User: Which surface of its target, a plasmid stabilisation system protein from Shewanella, does this nanobody cover?

Target: MNNALEILYTEAFKADVKIAINWKSKVIGLAEARDLIKGLLRDIDNQIRLFPESGSQIDFVPIGVHYSALLKGDYRAVYKIEQDSSGKMTIYLLMFCHQRMDYQTLMRQRHMMKIMNK

Starting nanobody: QVQLVESGGGLVQAGGSLRLSCAASERISSRDVMGWFRQAPGKEREFVAAIRLGNGNTDYADSVKGRFTISRDNNKNTISLQMNSLKPEDTAVYYCAARRTIYGGGQRRYHYHWGQGTQVTVSS

Computed backbone of the complex, before any changes:
């Protein structure tokens, strides 16, 4: 059976999630922070699988790269949609951050560092 | 291409109800998904509800569960959103959306379509 969509959690996204849990745990405790953020991640995954283009479109990065953002609770996930020649859609989860962070500047910095190093 | 046309928006008092409809210009198959999103001024677009057209399974944003009901009308190629117990924070432009499953060259692809939106305003 061919899957039309695959979601990949990047190492940067996983690291961002760990940082978010750590900060939230200082307010509501570790178990509660884990439960909260796991729930948000489940909601993000579900929405992307149904409507990957439902996020806010981000046009600030270099031409030819399309990023999207979803806000769930107080957190934002930034992701990229890629479609290969076979028609399979792959979603890369790139960043997870609190809604008050300047995620657009951070994404530009991460993208530029990636281009400069490789 | 498929065109989606929303109707039923308007002004309503808090606690009231509205029913939105979305008509698709082409046949929507059992493999497709339709849904509703909304966007309030100065806010990001927000998922509201979705329905899988093959089996009728639904999904809702937590903020609308128990108040909103998405449904389909197989005879009219339409979906509806019944909105009850409306609150001022439900004020937004509501967009219909469709995810169509397209087969070609032995591959499955998704094509996404959006309506133009209908304004819902809930006054206190």
């Amino acid at each position: 059976m061919n899957n039309a969509l695959e979601i990949l959690y990047t190492e940067a996204f996983k690291a961002d999630v760990k940082i978010a849990i750590n900060w939230k745990s200082k307010v509501i405790g570790l178990a509660e922070a884990r439960d909260l953020i796991k729930g948000l991640l489940r909601d993000i995954d579900n929405q992307i699988r149904l409507f990957p283009e439902s996020g806010s479109q981000i046009d600030f990065v270099p031409i030819g790269v399309h990023y999207s953002a979803l806000l769930k609770g107080d957190y934002r996930a930034v992701y990229k949609i890629e479609q290969d020649s076979s028609g399979k859609m792959t979603i890369y989860l790139l960043m997870f951050c609190h809604q008050r962070m300047d995620y657009q500047t951070l994404m530009r910095q991460r993208h530029m560092m990636k281009i400069m190093n490789k | 291409q498929v065109q989606l046309v929303e109707s039923g928006g308007g002004l309503v008092q808090a606690g009231g109800s509205l029913r939105l409809s979305c008509a698709a210009s082409e046949r929507i198959s059992s493999r497709d998904v339709m849904g509703w999103f909304r966007q309030a001024p100065g806010k990001e677009r927000e998922f509201v509800a979705a329905i899988r057209l093959g089996n009728g399974n639904t999904d809702y944003a937590d903020s609308v569960k128990g108040r909103f009901t998405i449904s389909r009308d197989n005879n009219k190629n339409t979906i509806s959103l019944q909105m009850n117990s409306l609150k001022p924070e439900d004020t937004a432009v509501y967009y219909c959306a469709a995810r169509r499953t397209i087969y070609g060259g032995g591959q499955r692809r998704y094509h996404y379509h959006w309506g133009q939106g209908t304004q819902v305003t809930v006054s206190s």

Model: It covers a helix end and the following loop, around target Leu50, Phe51 and Pro52, while CDR3 reaches target Ala4, Leu5 and Gly87. Numbering is sequential along each chain. Structures and outcomes alike are a model's predictions, with nothing measured in a lab.

User: Binder Arg109, in CDR3, rests against target Gly87. What does R109T do?

Model: Predicted affinity is essentially unchanged, so the parent sequence, the best so far, stays. Threonine keeps that contact, suggesting the charge is dispensable.

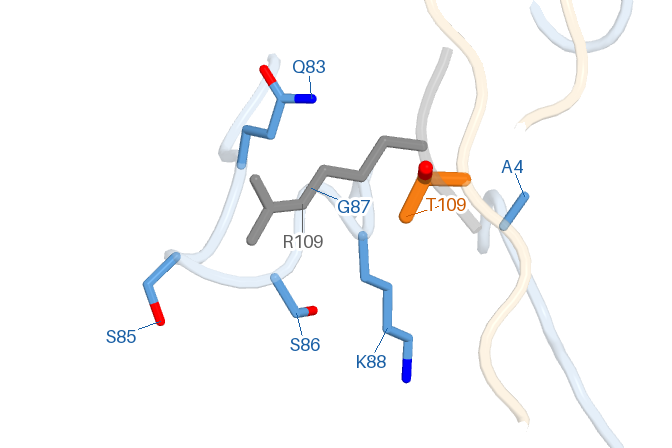
R109T near target Ser86 and Gly87, with the old side chain gray, the new one orange and target residues blue. Each close-up shows one of several predicted models, with close polar atoms joined by dashes; a bond that most other predictions lack is treated as absent in the text.

User: And R52M, where the CDR2 arginine grazes target Leu50?

Model: This candidate scores below the parent sequence and is dropped. It has no reliable placement, leaving the cause unclear.

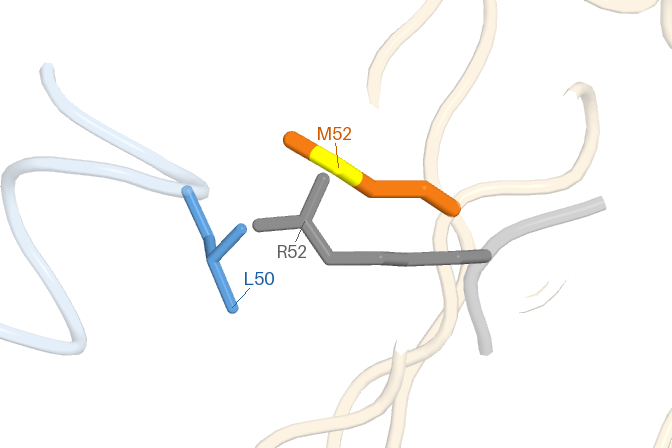
R52M beside target Leu50.

User: What about A98V+R108L in CDR3? Ala98 brushes target Phe51, and Arg108 lies against target Ala4.

Model: Computed binding goes down, and neither substitution stays. With the docking uncertain, either could be responsible.

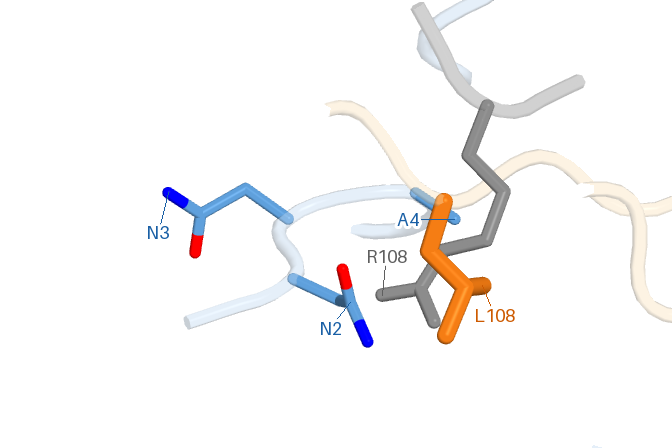
R108L with target Asn2, Asn3 and Ala4.

User: R99K+R108Y changes that same arginine, plus CDR3 Arg99, which hydrogen-bonds to the backbone of target Arg49.

Model: The pair is expected to reduce affinity and is set aside. No dependable complex emerges. Lysine might not reproduce arginine's hydrogen bond, but the tyrosine could equally be at fault.

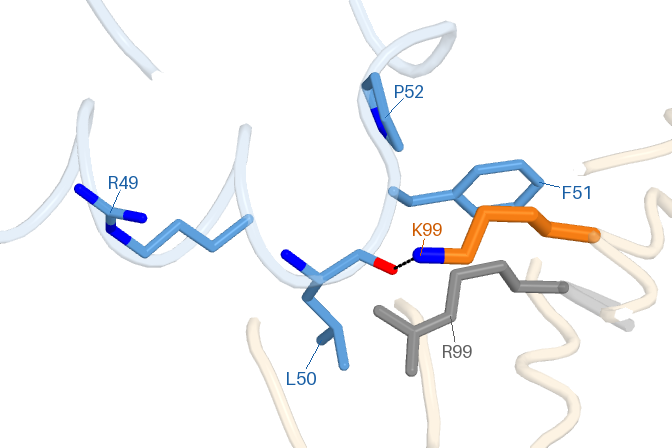
R99K with target Arg49 through Pro52.

User: How does R108P+R109V fare, replacing the arginines on target Ala4 and Gly87?

Model: Predicted affinity increases, making this the parent sequence. Binder Pro108 lightly touches target Asn2, Asn3 and Ala4, while Val109 keeps the Gly87 contact. Proline and branched valine may stiffen the loop, though their effects cannot be separated.

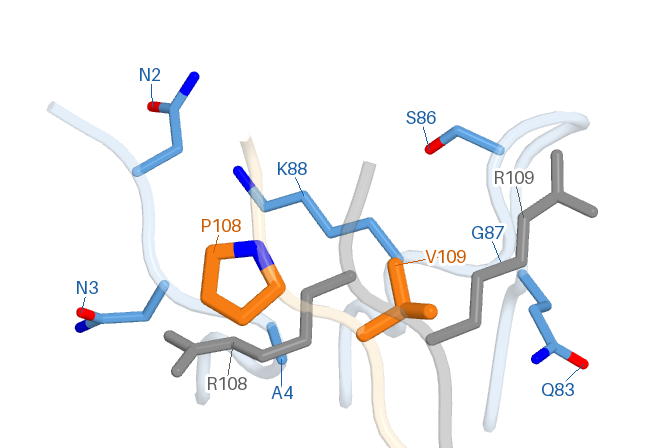
R108P+R109V with target Asn2, Asn3, Ala4 and Gly87.

User: Next is V33T+R99K. CDR1 Val33 sits against target Leu50 and Phe51, and binder Arg99 bonds to target Arg49.

Model: Computed binding goes down sharply, so both are discarded. The model cannot settle on a pose. Both losing candidates with lysine at binder position 99 carry another change, so it remains only a suspect.

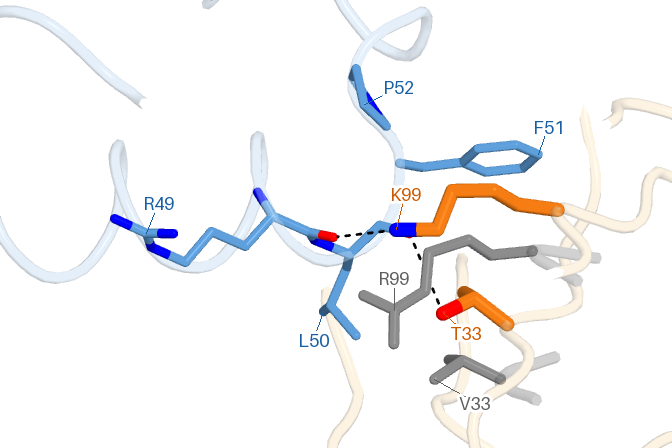
V33T+R99K with target Arg49, Leu50 and Phe51.

User: And R99E+Y112N? Besides Arg99's backbone bond, this involves CDR3 Tyr112, which contacts target Phe51, Pro52 and Met89.

Model: It scores far below the parent sequence, which stands. The new contacts are uncertain, but glutamate cannot donate arginine's hydrogen bond, and asparagine offers less packing surface.

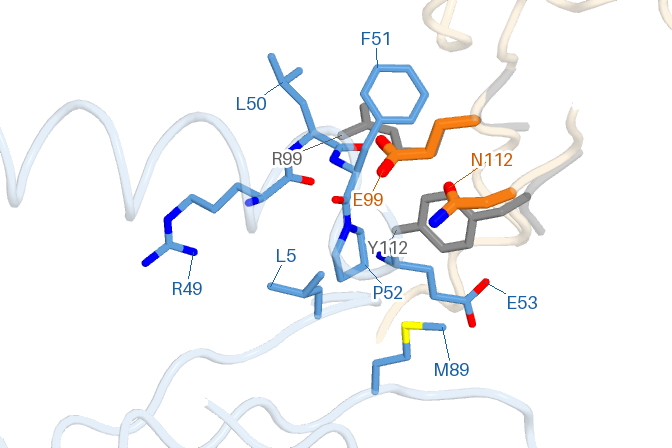
R99E+Y112N laid onto the earlier design's pose, with target Arg49, Phe51, Pro52 and Met89.

User: What of R52K+D59L+Y112W? CDR2 Arg52 and Asp59 skim target Leu50, and Tyr112 lies on target Phe51, Pro52 and Met89.

Model: Predicted affinity decreases, and nothing carries forward. Without a trustworthy structure, no single substitution explains it.

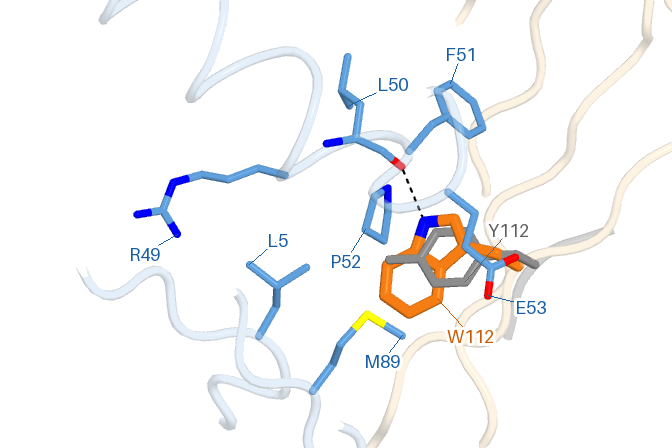
Y112W with target Phe51, Pro52 and Met89.

User: D59S+A97E alters binder Asp59, at the edge of target Leu50, and CDR3 Ala97, against target Phe51.

Model: This is expected to reduce affinity greatly and is rejected. The binder's placement is unresolved. Forcing a larger, charged side chain against an aromatic ring is a plausible cost, although the serine may contribute.

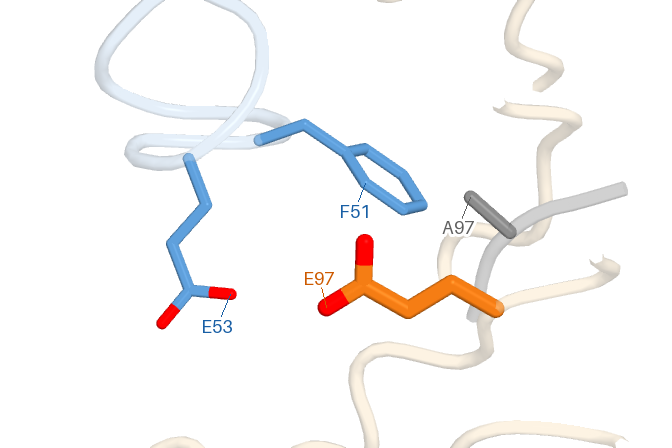
A97E with target Phe51 and Glu53.

User: How about R99K+I102V+Y112S, all in CDR3? Arg99 bonds to target Arg49, Ile102 has no lasting contact, and Tyr112 meets target Phe51, Pro52 and Met89.

Model: Computed binding goes down steeply, leaving the parent sequence in place. No convincing pose results. Changing two interface residues together may be too disruptive.

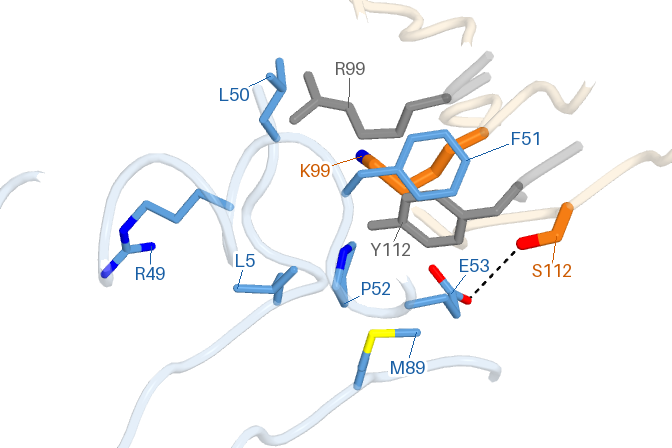
R99K and Y112S with target Arg49, Phe51, Pro52 and Met89.

User: Then V33S+R52G+Y112Q? Binder Val33 contacts target Leu50 and Phe51, Arg52 grazes Leu50, and Tyr112 covers Phe51, Pro52 and Met89.

Model: The candidate scores above the parent sequence and replaces it. Binder Ser33 keeps valine's contacts and adds a hydrogen bond to the Leu50 backbone, Gly52 still skims Leu50, and Gln112 retains only Phe51.

The binder shifts, bringing its Ala50 onto target Leu50 and Phe51 and its Phe47 onto target Ser54. Binder Glu44 loses its salt bridge to target Arg76, and binder Trp114 leaves Ser54. Smaller side chains may allow this reseating, but all three changed together.

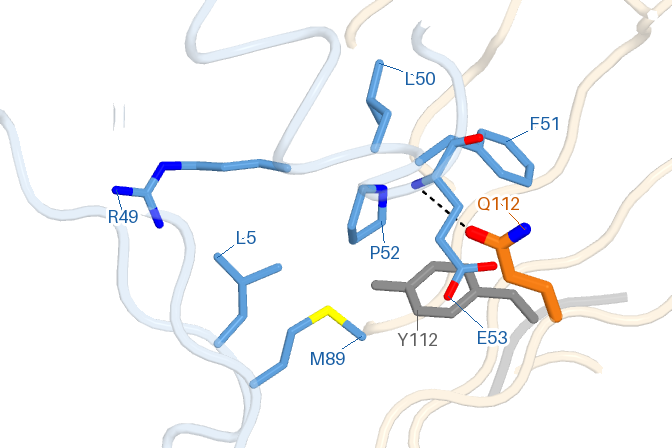
Y112Q with target Phe51, Pro52 and Met89.

User: CDR3 Tyr110 now rests on target Ala4, Leu5 and Pro52. What does Y110L do?

Model: Predicted affinity increases greatly, giving a new parent sequence. Leucine keeps all three contacts, although binder Arg99 loses a hydrogen bond to the target Leu50 backbone. A smaller aliphatic side chain probably fits this nonpolar patch better than a ring with a hydroxyl.

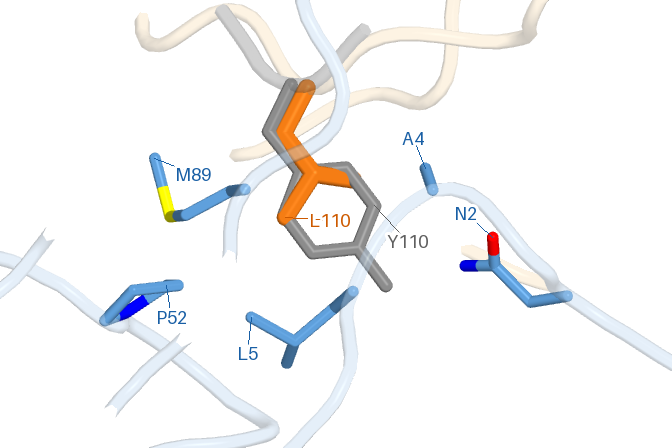
Y110L with target Ala4, Leu5 and Pro52.

User: And R31N+G52R+V109T? CDR1 Arg31 makes no steady contact, Gly52 is just touching target Leu50, and Val109 lies on target Gly87.

Model: Computed binding goes down substantially, so none is kept. Binder Asn31 likewise makes no steady contact, Arg52 presses on Leu50, and Thr109 stays on Gly87. Binder Leu110 loses target Pro52, hinting at a disturbed fit.

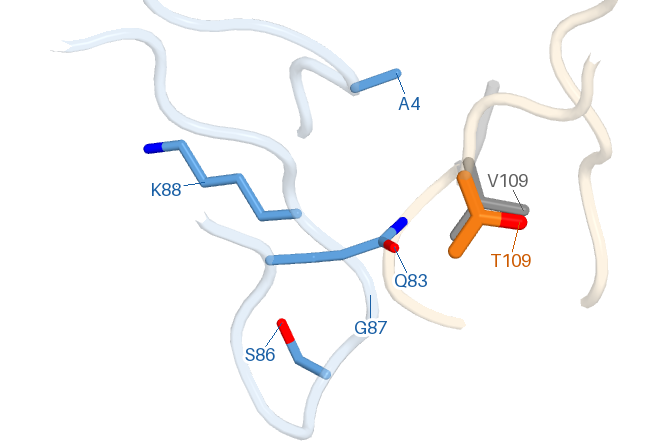
V109T with target Ser86, Gly87 and Lys88.

User: What about V109T+Q112E, at the binder residues touching target Gly87 and Phe51, respectively?

Model: It scores far below the parent sequence and is dropped. Thr109 holds its contact, but binder Glu112 lies against target Glu53, and binder Leu110 again loses target Pro52. Charge repulsion is a likely cause. Threonine was neutral earlier, but replacing valine with it may also cost something.

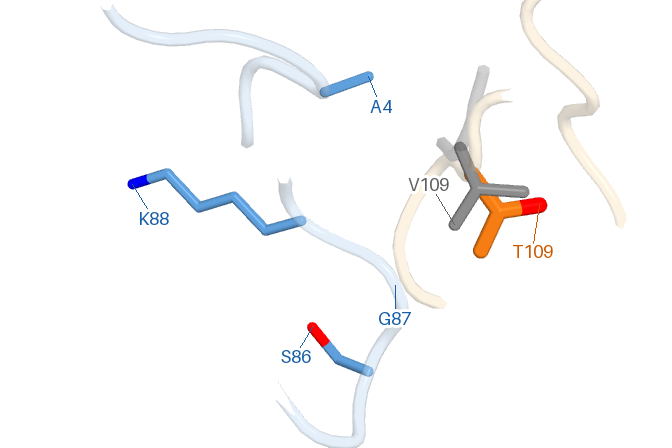
V109T with target Ala4 and Gly87.

User: What does G52R do alone, where the glycine skims target Leu50?

Model: It is expected to reduce affinity markedly, so glycine stays. Arginine settles against Leu50 and the binder shifts, with its Ser33 losing its hydrogen bond and its contacts with Leu50 and Phe51. Binder Glu44 regains target Arg76 and binder Gln112 bonds to the target Glu53 backbone, but binder Asp62 nears the like-charged target Asp43. The long side chain apparently blocks the favored seating.

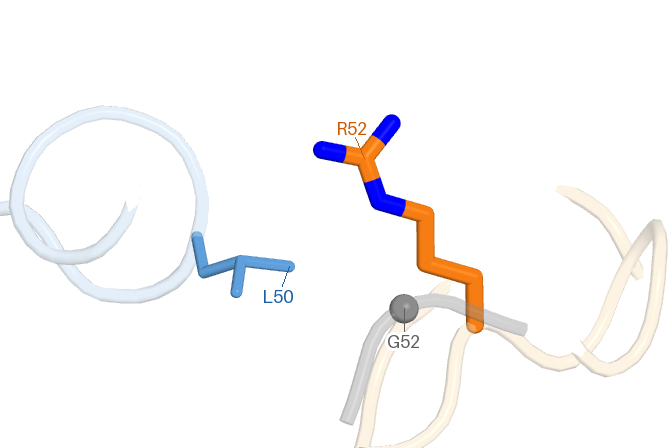
G52R beside target Leu50.

User: Which design is best overall, and what does this target want?

Model: The best carries V33S+R52G+R108P+R109V+Y110L+Y112Q and scores far above the start, with a confidently predicted interface.

Final nanobody: QVQLVESGGGLVQAGGSLRLSCAASERISSRDSMGWFRQAPGKEREFVAAIGLGNGNTDYADSVKGRFTISRDNNKNTISLQMNSLKPEDTAVYYCAARRTIYGGGQPVLHQHWGQGTQVTVSS

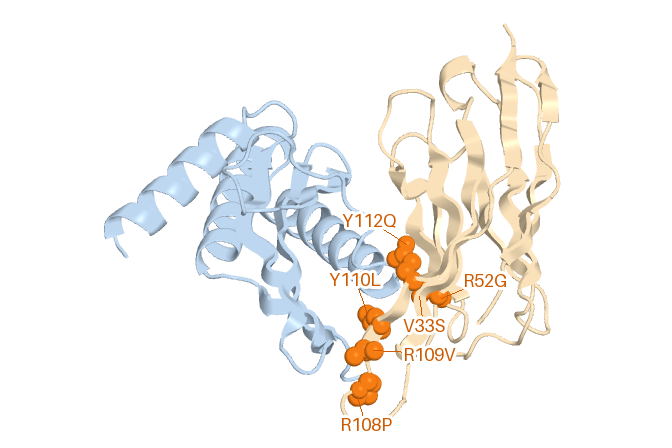
The whole final complex, with the target pale blue, the binder pale orange and side chains that differ from the start as orange spheres.

The predictions favor surrounding target Leu50 and Phe51 with small binder residues, Ser33, Ala50, Gly52 and Ala97, alongside aromatic Phe37 and neutral Gln112. Binder Arg99 bonds to the target Arg49 backbone, and every candidate replacing it scores lower, though it is never changed alone. At the rim, binder Asn57 and Thr58 hydrogen-bond to target Asn46, and binder Asp59 forms a salt bridge with target Lys72.

In CDR3, the predictions favor compact nonpolar side chains: most clearly Leu110 on target Ala4, Leu5 and Pro52, with Pro108 and Val109 supported as a pair. They argue against arginine at binder position 52 in this pose and, less certainly, against acidic residues at binder positions 97, 99 and 112, near target Phe51 and Glu53.